NusB is a transcription antitermination protein, here from Gammaproteobacteria. The site addressed by a 66-residue minibinder was a largely helical surface, where aromatic and aliphatic side chains lay among polar and charged ones. All structures and binding changes described here were predicted by computation, and none was observed in an experiment.

Target sequence: MPTEQKSNAKDQGPKPGAGVSTRHRARRAAIQALYQWQATLQEPAEIARQFDEDAPRMDKTLFKELLFGTLAELEAIDAALTPHLDRDITKVDPVERAVLRLAAFELTRRLEVPLGVVLNEAVELAKTFGAESGHRYVNGVLDKLATDVRPEAGAVRTKRKSR

Starting binder sequence: MTIKEIFEAAENGASPSEIERMLIELMRERNLTVKDAEDLVEEYGKEGDAESRWILKFLLMKIRQQ

The predicted pose of the binder on its target:
């Protein structure tokens, strides 16, 4: 058992949620931080500080990369998403919007993350934070974006019908 | 329903949807505004698990926008 945890908090093993990876926790925090940014437009560094203070189970490096990277690339990310949306990105549900933006950042800028991981994480985040069927919309949009930006996505898919 | 019960549920892995319903129930039962609930989360968040504090704050922000 880790001996560096505060002894007066609990004298026991890992806290509940042991099945959730530090990287998934970082993505959960990034979604919440992006949602906060969309709602408040606070400085990203100020938002990040609120999440960084007491985050012993989160990959803090990944969290910061996701939050700051997404916002730094936001125009390009929104442009990459736009052809696959049914409305302006600012009219997309704010939770779905945050999930789409985060996933698009990973699809386009973090090529070392396998496509299936990005898509699975995005659907799970949409289920976790969003309305009941929002994850279907997220999956559909990201599936199309992945075809644009990840060559392996097209290799296993049925050819699109001609329009 | 108490704010401590909601934090405990979050720490034990309750889904955000369940926590949201608990927050709405707390607010309805005690005639609290979203601001009142935010103040409770801030007060208890100083002592609680960080991830639970974040999810409760997120859900209240979401409720405010509805």
């Amino acid at each position: 058992m880790p001996t560096e945890q505060k002894s007066n908090a609990k004298d026991q093993g890992p806290k509940p949620g042991a099945g959730v990876s530090t990287r998934h926790r970082a993505r959960r925090a990034a979604i919440q931080a992006l949602y906060q940014w969309q709602a408040t437009l606070q400085e990203p560094a100020e938002i990040a500080r609120q999440f960084d203070e007491d985050a012993p189970r989160m990959d803090k490096t990944l969290f910061k990369e996701l939050l700051f990277g997404t916002l730094a690339e936001l125009e390009a990310i929104d442009a990459a998403l736009t052809p696959h949306l049914d409305r302006d990105i600012t009219k997309v549900d704010p939770v779905e919007r945050a999930v789409l933006r985060l996933a698009a950042f990973e699809l386009t800028r973090r090529l070392e993350v396998p496509l299936g991981v990005v898509l699975n994480e995005a659907v799970e985040l949409a289920k976790t934070f969003g309305a009941e069927s929002g994850h279907r919309y997220v999956n559909g949009v990201l599936d199309k974006l992945a075809t644009d930006v990840r060559p392996e996505a097209g290799a296993v898919r049925t050819k699109r019908k001609s329009r | 329903m108490t704010i401590k019960e909601i934090f405990e549920a979050a720490e034990n892995g309750a889904s955000p949807s369940e926590i949201e319903r608990m927050l709405i129930e707390l607010m309805r039962e005690r005639n609290l505004t979203v601001k009142d609930a935010e103040d409770l989360v801030e007060e208890y968040g100083k002592e609680g698990d960080a991830e639970s504090r974040w999810i409760l704050k997120f859900l209240l922000m979401k409720i405010r926008q509805q």

The starting binder engaged mainly through its fourth helix. Its Trp54 lay among target Ala29, Phe51, Ala55 and Met58 and hydrogen-bonded to the Gln50 backbone. Binder Ile55, Phe58, Met61 and Lys62 covered the neighboring surface around target Tyr35 and Phe129. Each variant was made from the running best and compared with it, and every replacement below is in the binder.

Ser17→Lys + Lys57→Arg + Gln65→Asn was predicted to strengthen binding greatly. Arg57 formed a salt bridge with target Glu53, which the lysine had not, and binder Arg53 reached the same glutamate. Position 17 still had no steady contact, and Asn65, like the glutamine, only grazed target Tyr35 and Ala39. Binder Ala50 lost its packing against target Asp54, and binder Lys62 its hydrogen bond to the target Phe129 backbone. The new charge pairing may have helped, but no replacement was tested alone. This variant became the running best.

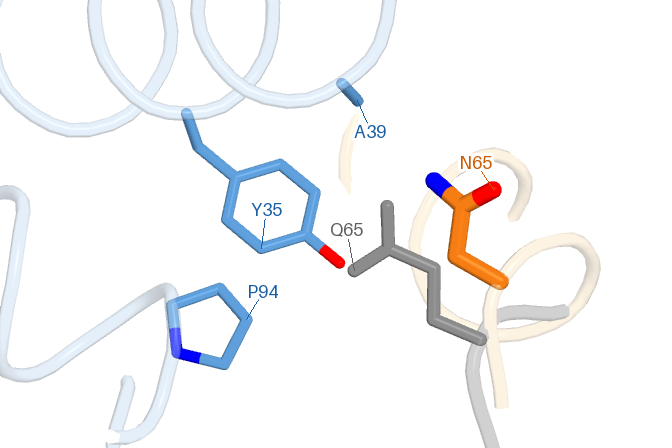
Gln65→Asn near target Tyr35 and Ala39, with the old side chain gray, the new one orange and target residues blue. Here and below, any dashes link polar atoms that lie close in one sampled model; the description keeps to bonds found in a majority of the models.

Asp49→Thr left predicted binding about the same. Neither residue held a steady contact from this loop position, and although binder Ala50 settled against target Glu53, the replacement was not kept.

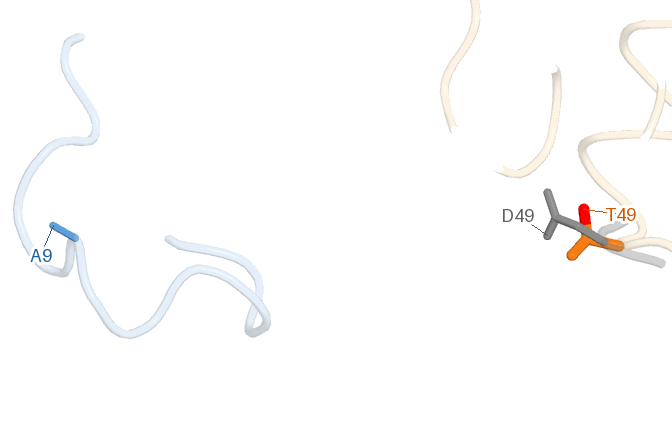
Asp49→Thr, with target Ala9.

Lys46→Asp + Asp49→Phe + Trp54→Lys came out far behind in the prediction, and the binder could no longer be placed reliably. Positions 46 and 49 had made no steady contact, so suspicion fell on the loss of the tryptophan. A flexible, charged lysine would be a poor substitute for a broad ring among nonpolar side chains.

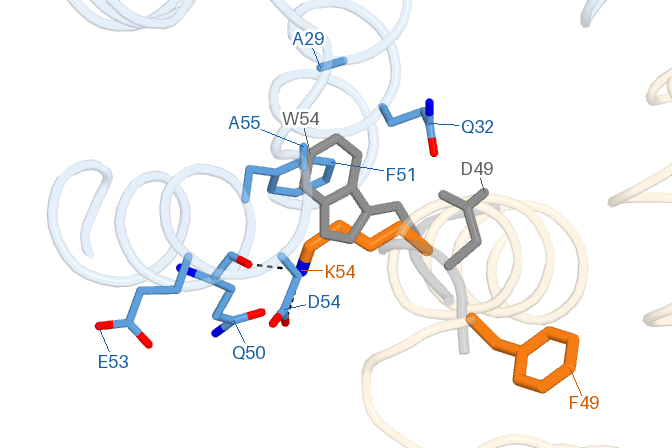
Trp54→Lys and Asp49→Phe, with target Ala29, Gln50, Phe51 and Ala55.

Lys17→Pro was predicted to weaken binding. The lysine had no steady partner, and proline merely brushed target Thr128. Binder Phe58 gained contact with target Val95, while binder Arg57 lost its salt bridge. A second proline beside binder Pro16 may have strained this end of the second helix.

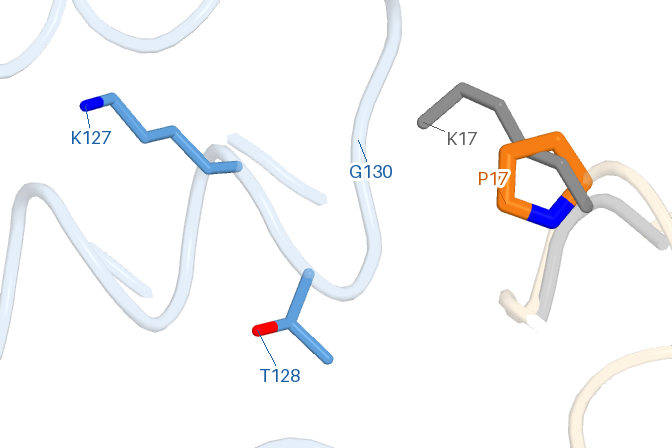
Lys17→Pro near target Lys127, Thr128 and Gly130.

Asn65→Thr came out level in the prediction. Threonine replaced a glancing contact with a hydrogen bond to target Tyr35, but a bond near the interface's edge may gain little over one to water. Asn65 stayed.

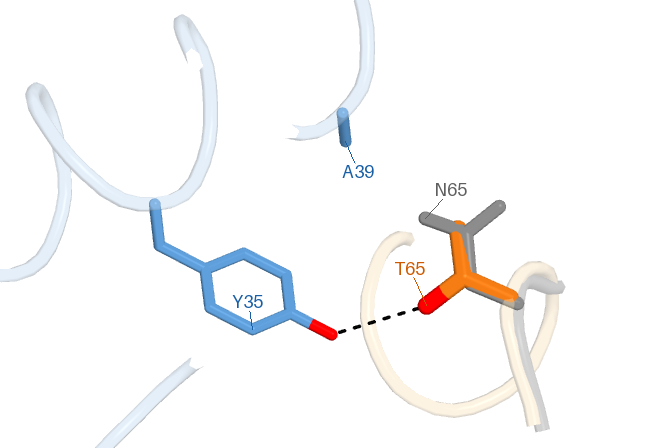
Asn65→Thr beside target Tyr35 and Ala39.

With Pro16→Ile, predicted binding was again essentially unchanged. Isoleucine rested against target Thr128 and Phe129, as proline had. Binder Ala50 and Phe58 gained packing, while binder Arg53 and Arg57 lost their salt bridges to target Glu53, suggesting that those bridges were not indispensable. Pro16 was retained.

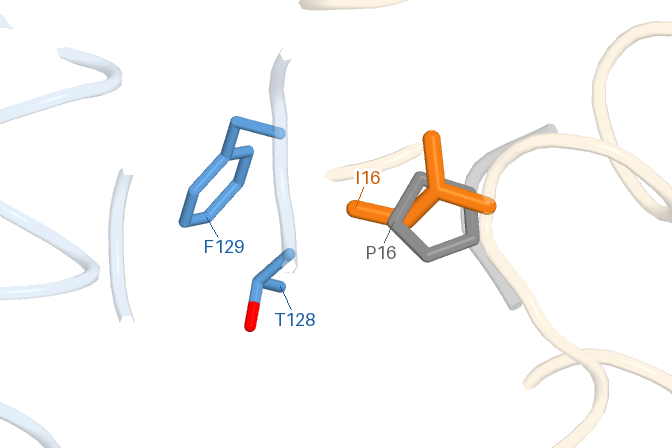
Pro16→Ile against target Thr128 and Phe129.

Phe58→Pro was predicted to weaken binding severely and left the binding mode uncertain. The phenyl ring had lain against target Gln32, Tyr35 and Phe129. Proline probably both emptied this aromatic patch and, lacking a backbone NH, disturbed the helix that carried most of the interface.

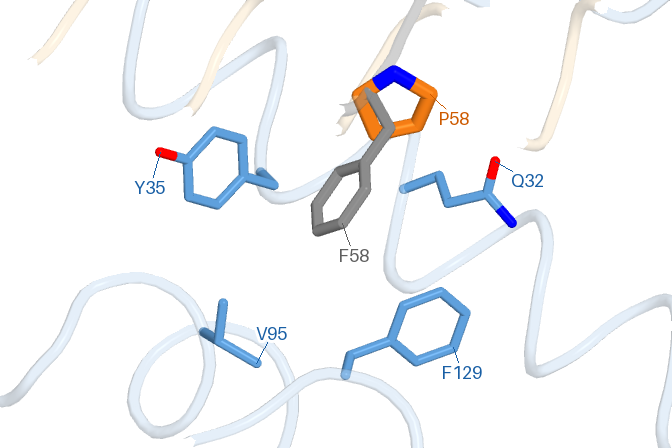
Phe58→Pro laid onto the earlier design's pose, with target Gln32, Tyr35, Val95 and Phe129.

Pro16→Tyr + Glu47→Tyr + Asn65→Ser fell far behind in the prediction. Tyr16 kept the proline's contacts and hydrogen-bonded to target Gln32, Ser65 bonded to target Tyr35, and Tyr47 found no steady partner. However, binder Ile55 lost contact with target Phe129, and binder Arg57 lost its salt bridge. The bulky Tyr16 may have crowded the isoleucine, though the three effects could not be separated.

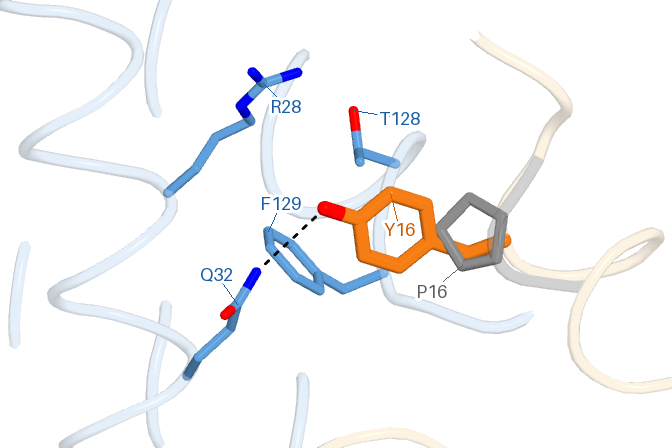
Pro16→Tyr among target Arg28, Gln32, Thr128 and Phe129.

Ala50→Gly came out behind in the prediction. Alanine had lightly touched target Glu53, Asp54 and Ala55, whereas glycine skimmed only Asp54. Binder Arg57 lost its salt bridge, although binder Arg53 gained one with target Asp54 and binder Phe58 reached target Val95. These mixed changes offered no clear explanation, but glycine may have loosened the start of the fourth helix.

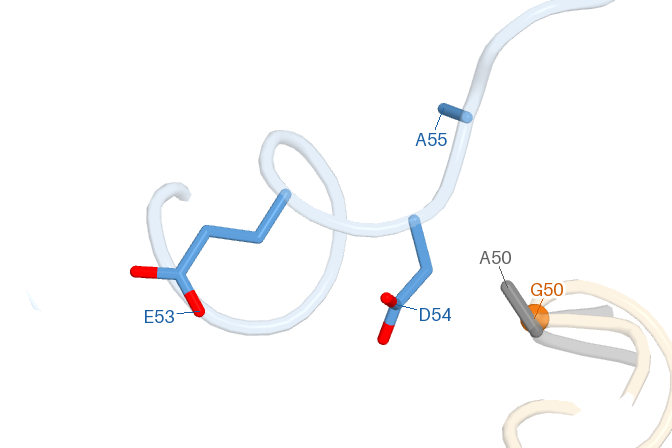
Ala50→Gly near target Glu53, Asp54 and Ala55.

Lys62→Val was predicted to weaken binding sharply, and no dependable complex emerged. The lysine had lain against target Tyr35, a contact that its long hydrocarbon stem could supply. Valine is short, branched and less suited to helices, and probably could not reproduce it.

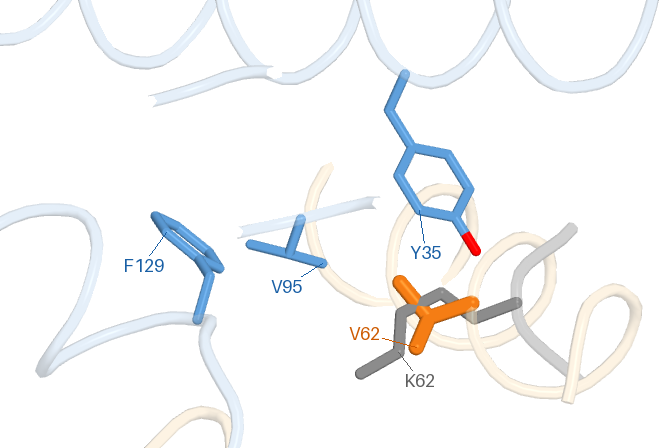
Lys62→Val, with target Tyr35, Val95 and Phe129.

For Ile55→Asn, the prediction was also much weaker binding. Asparagine hydrogen-bonded to target Gln32 but gave up the isoleucine's contact with target Phe129, while binder Lys62 regained its bond to that residue's backbone. Polar bonds apparently could not make up for nonpolar cover of the ring.

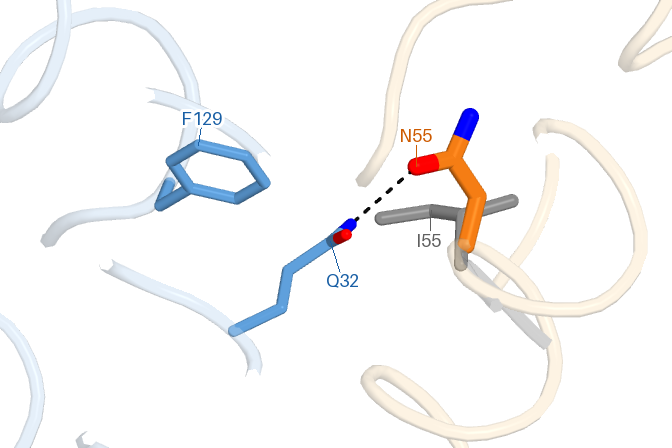
Ile55→Asn between target Gln32 and Phe129.

Met61→Lys came out far behind in the prediction, with no trustworthy placement of the binder. Methionine had fitted against target Tyr35, Gln36 and Ala39. Lysine is similarly long, so the likely problem was its charge, brought into a patch with no acidic partner.

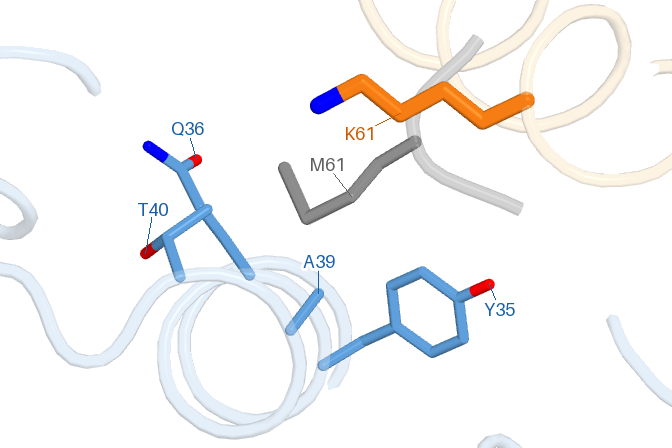
Met61→Lys, with target Tyr35, Gln36, Ala39 and Thr40.

Asn31→Gly was predicted to strengthen binding. Neither residue made steady contact with the target, so the contacts did not explain the gain. Glycine may have eased a turn in this binder loop. The variant became the running best.

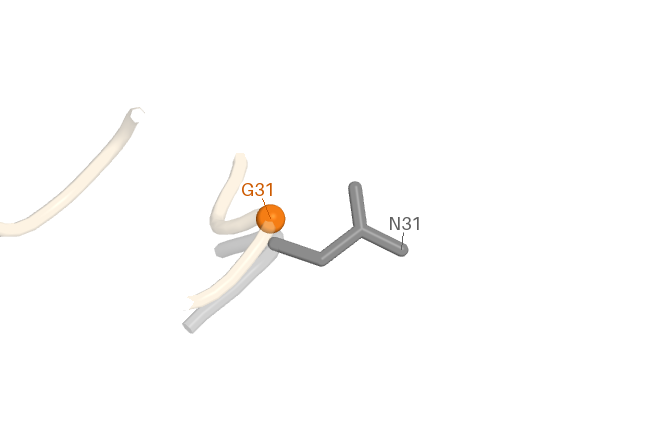
Asn31→Gly, with no target residue close enough to be drawn.

Ala50→Ile + Trp54→Asn + Met61→Leu was predicted to weaken binding greatly. Ile50 pressed against target Glu53 and Asp54, and Leu61 kept the methionine's contacts while adding target Thr40. Of the tryptophan's partners, however, Asn54 retained only target Phe51, and binder Ile55 lost its backbone hydrogen bond to target Gln32. The underfilled tryptophan site was the likeliest cause, though it was not isolated.

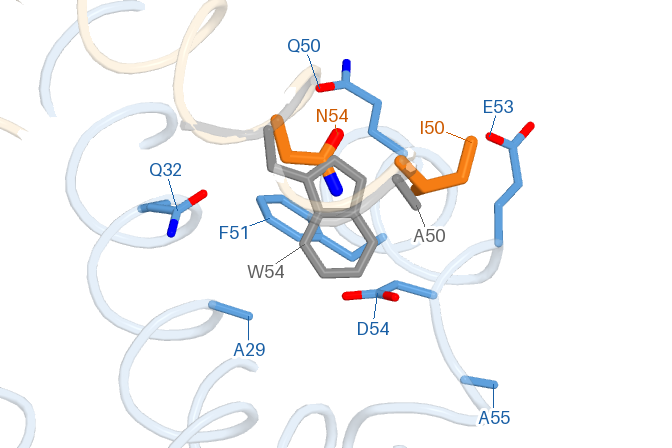
Trp54→Asn and Ala50→Ile, with target Ala29, Phe51, Glu53 and Asp54.

Pro16→Thr + Trp54→Val + Asn65→Trp landed far behind in the prediction and gave no well-defined complex. Pro16 had rested against target Thr128 and Asn65 had been peripheral, and both positions had tolerated other single replacements. This pointed tentatively to Val54, which was nonpolar but much smaller than tryptophan and lacked its side-chain hydrogen bond.

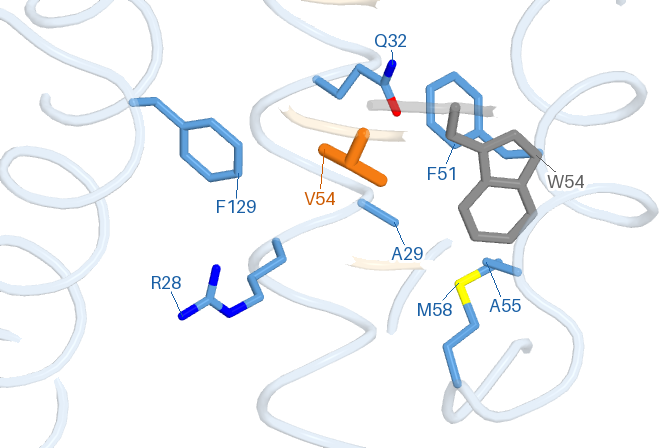
Trp54→Val among target Ala29, Phe51, Ala55 and Met58.

Lys17→Ala + Glu51→Gln + Lys62→Phe was predicted to weaken binding heavily, leaving the binder's position unresolved. Lys17 had only skirted target Gly130 and Glu132, but Glu51 had formed salt bridges with target Arg25 and Arg57, and Lys62 had lain against target Tyr35 and Val95. Neutralizing the glutamate, putting a rigid ring at position 62, or both could have been responsible.

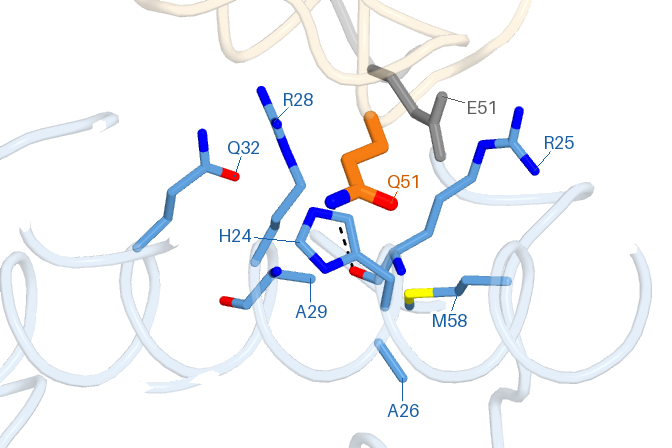
Glu51→Gln near target Arg25 and Arg28.

The best design overall carried Ser17→Lys + Asn31→Gly + Lys57→Arg + Gln65→Asn. It came out far ahead of the start in the prediction, with a confidently modelled interface.

Final binder sequence: MTIKEIFEAAENGASPKEIERMLIELMRERGLTVKDAEDLVEEYGKEGDAESRWILRFLLMKIRNQ

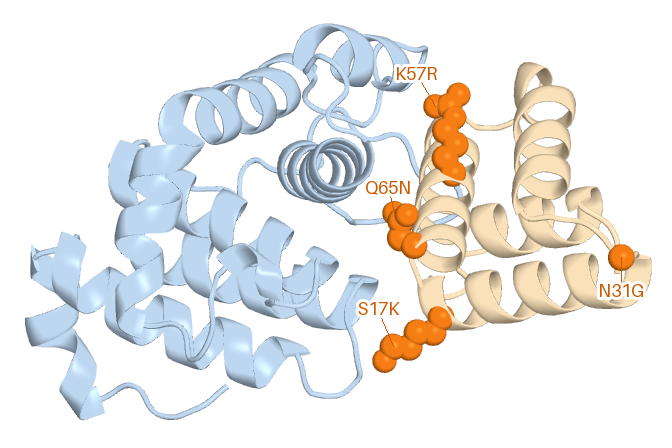
The whole final complex, with the target pale blue, the binder pale orange and side chains that differ from the start as orange spheres.

For this target, the predictions favored an intact helix with a nonpolar face. On the binder, that meant Phe58 against target Tyr35 and Phe129, an aliphatic Ile55 against Phe129, an uncharged Met61 beside target Ala39, and a long Lys62 along Tyr35. They also favored the large ring of binder Trp54 beside target Phe51, although it was only ever replaced in combination.

Around this core, the best design paired binder Asp49 and Glu51 with target arginines, and binder Arg53 and Arg57 with target Glu53, though Asp49 could be exchanged without predicted cost. Binder position 16 accepted proline or isoleucine, position 65 accepted asparagine or threonine, and glycine was favored at loop position 31. The predictions argued against proline at 17 or 58, glycine at 50, shrinking the core side chains, and trading nonpolar contact for a charge or an extra hydrogen bond.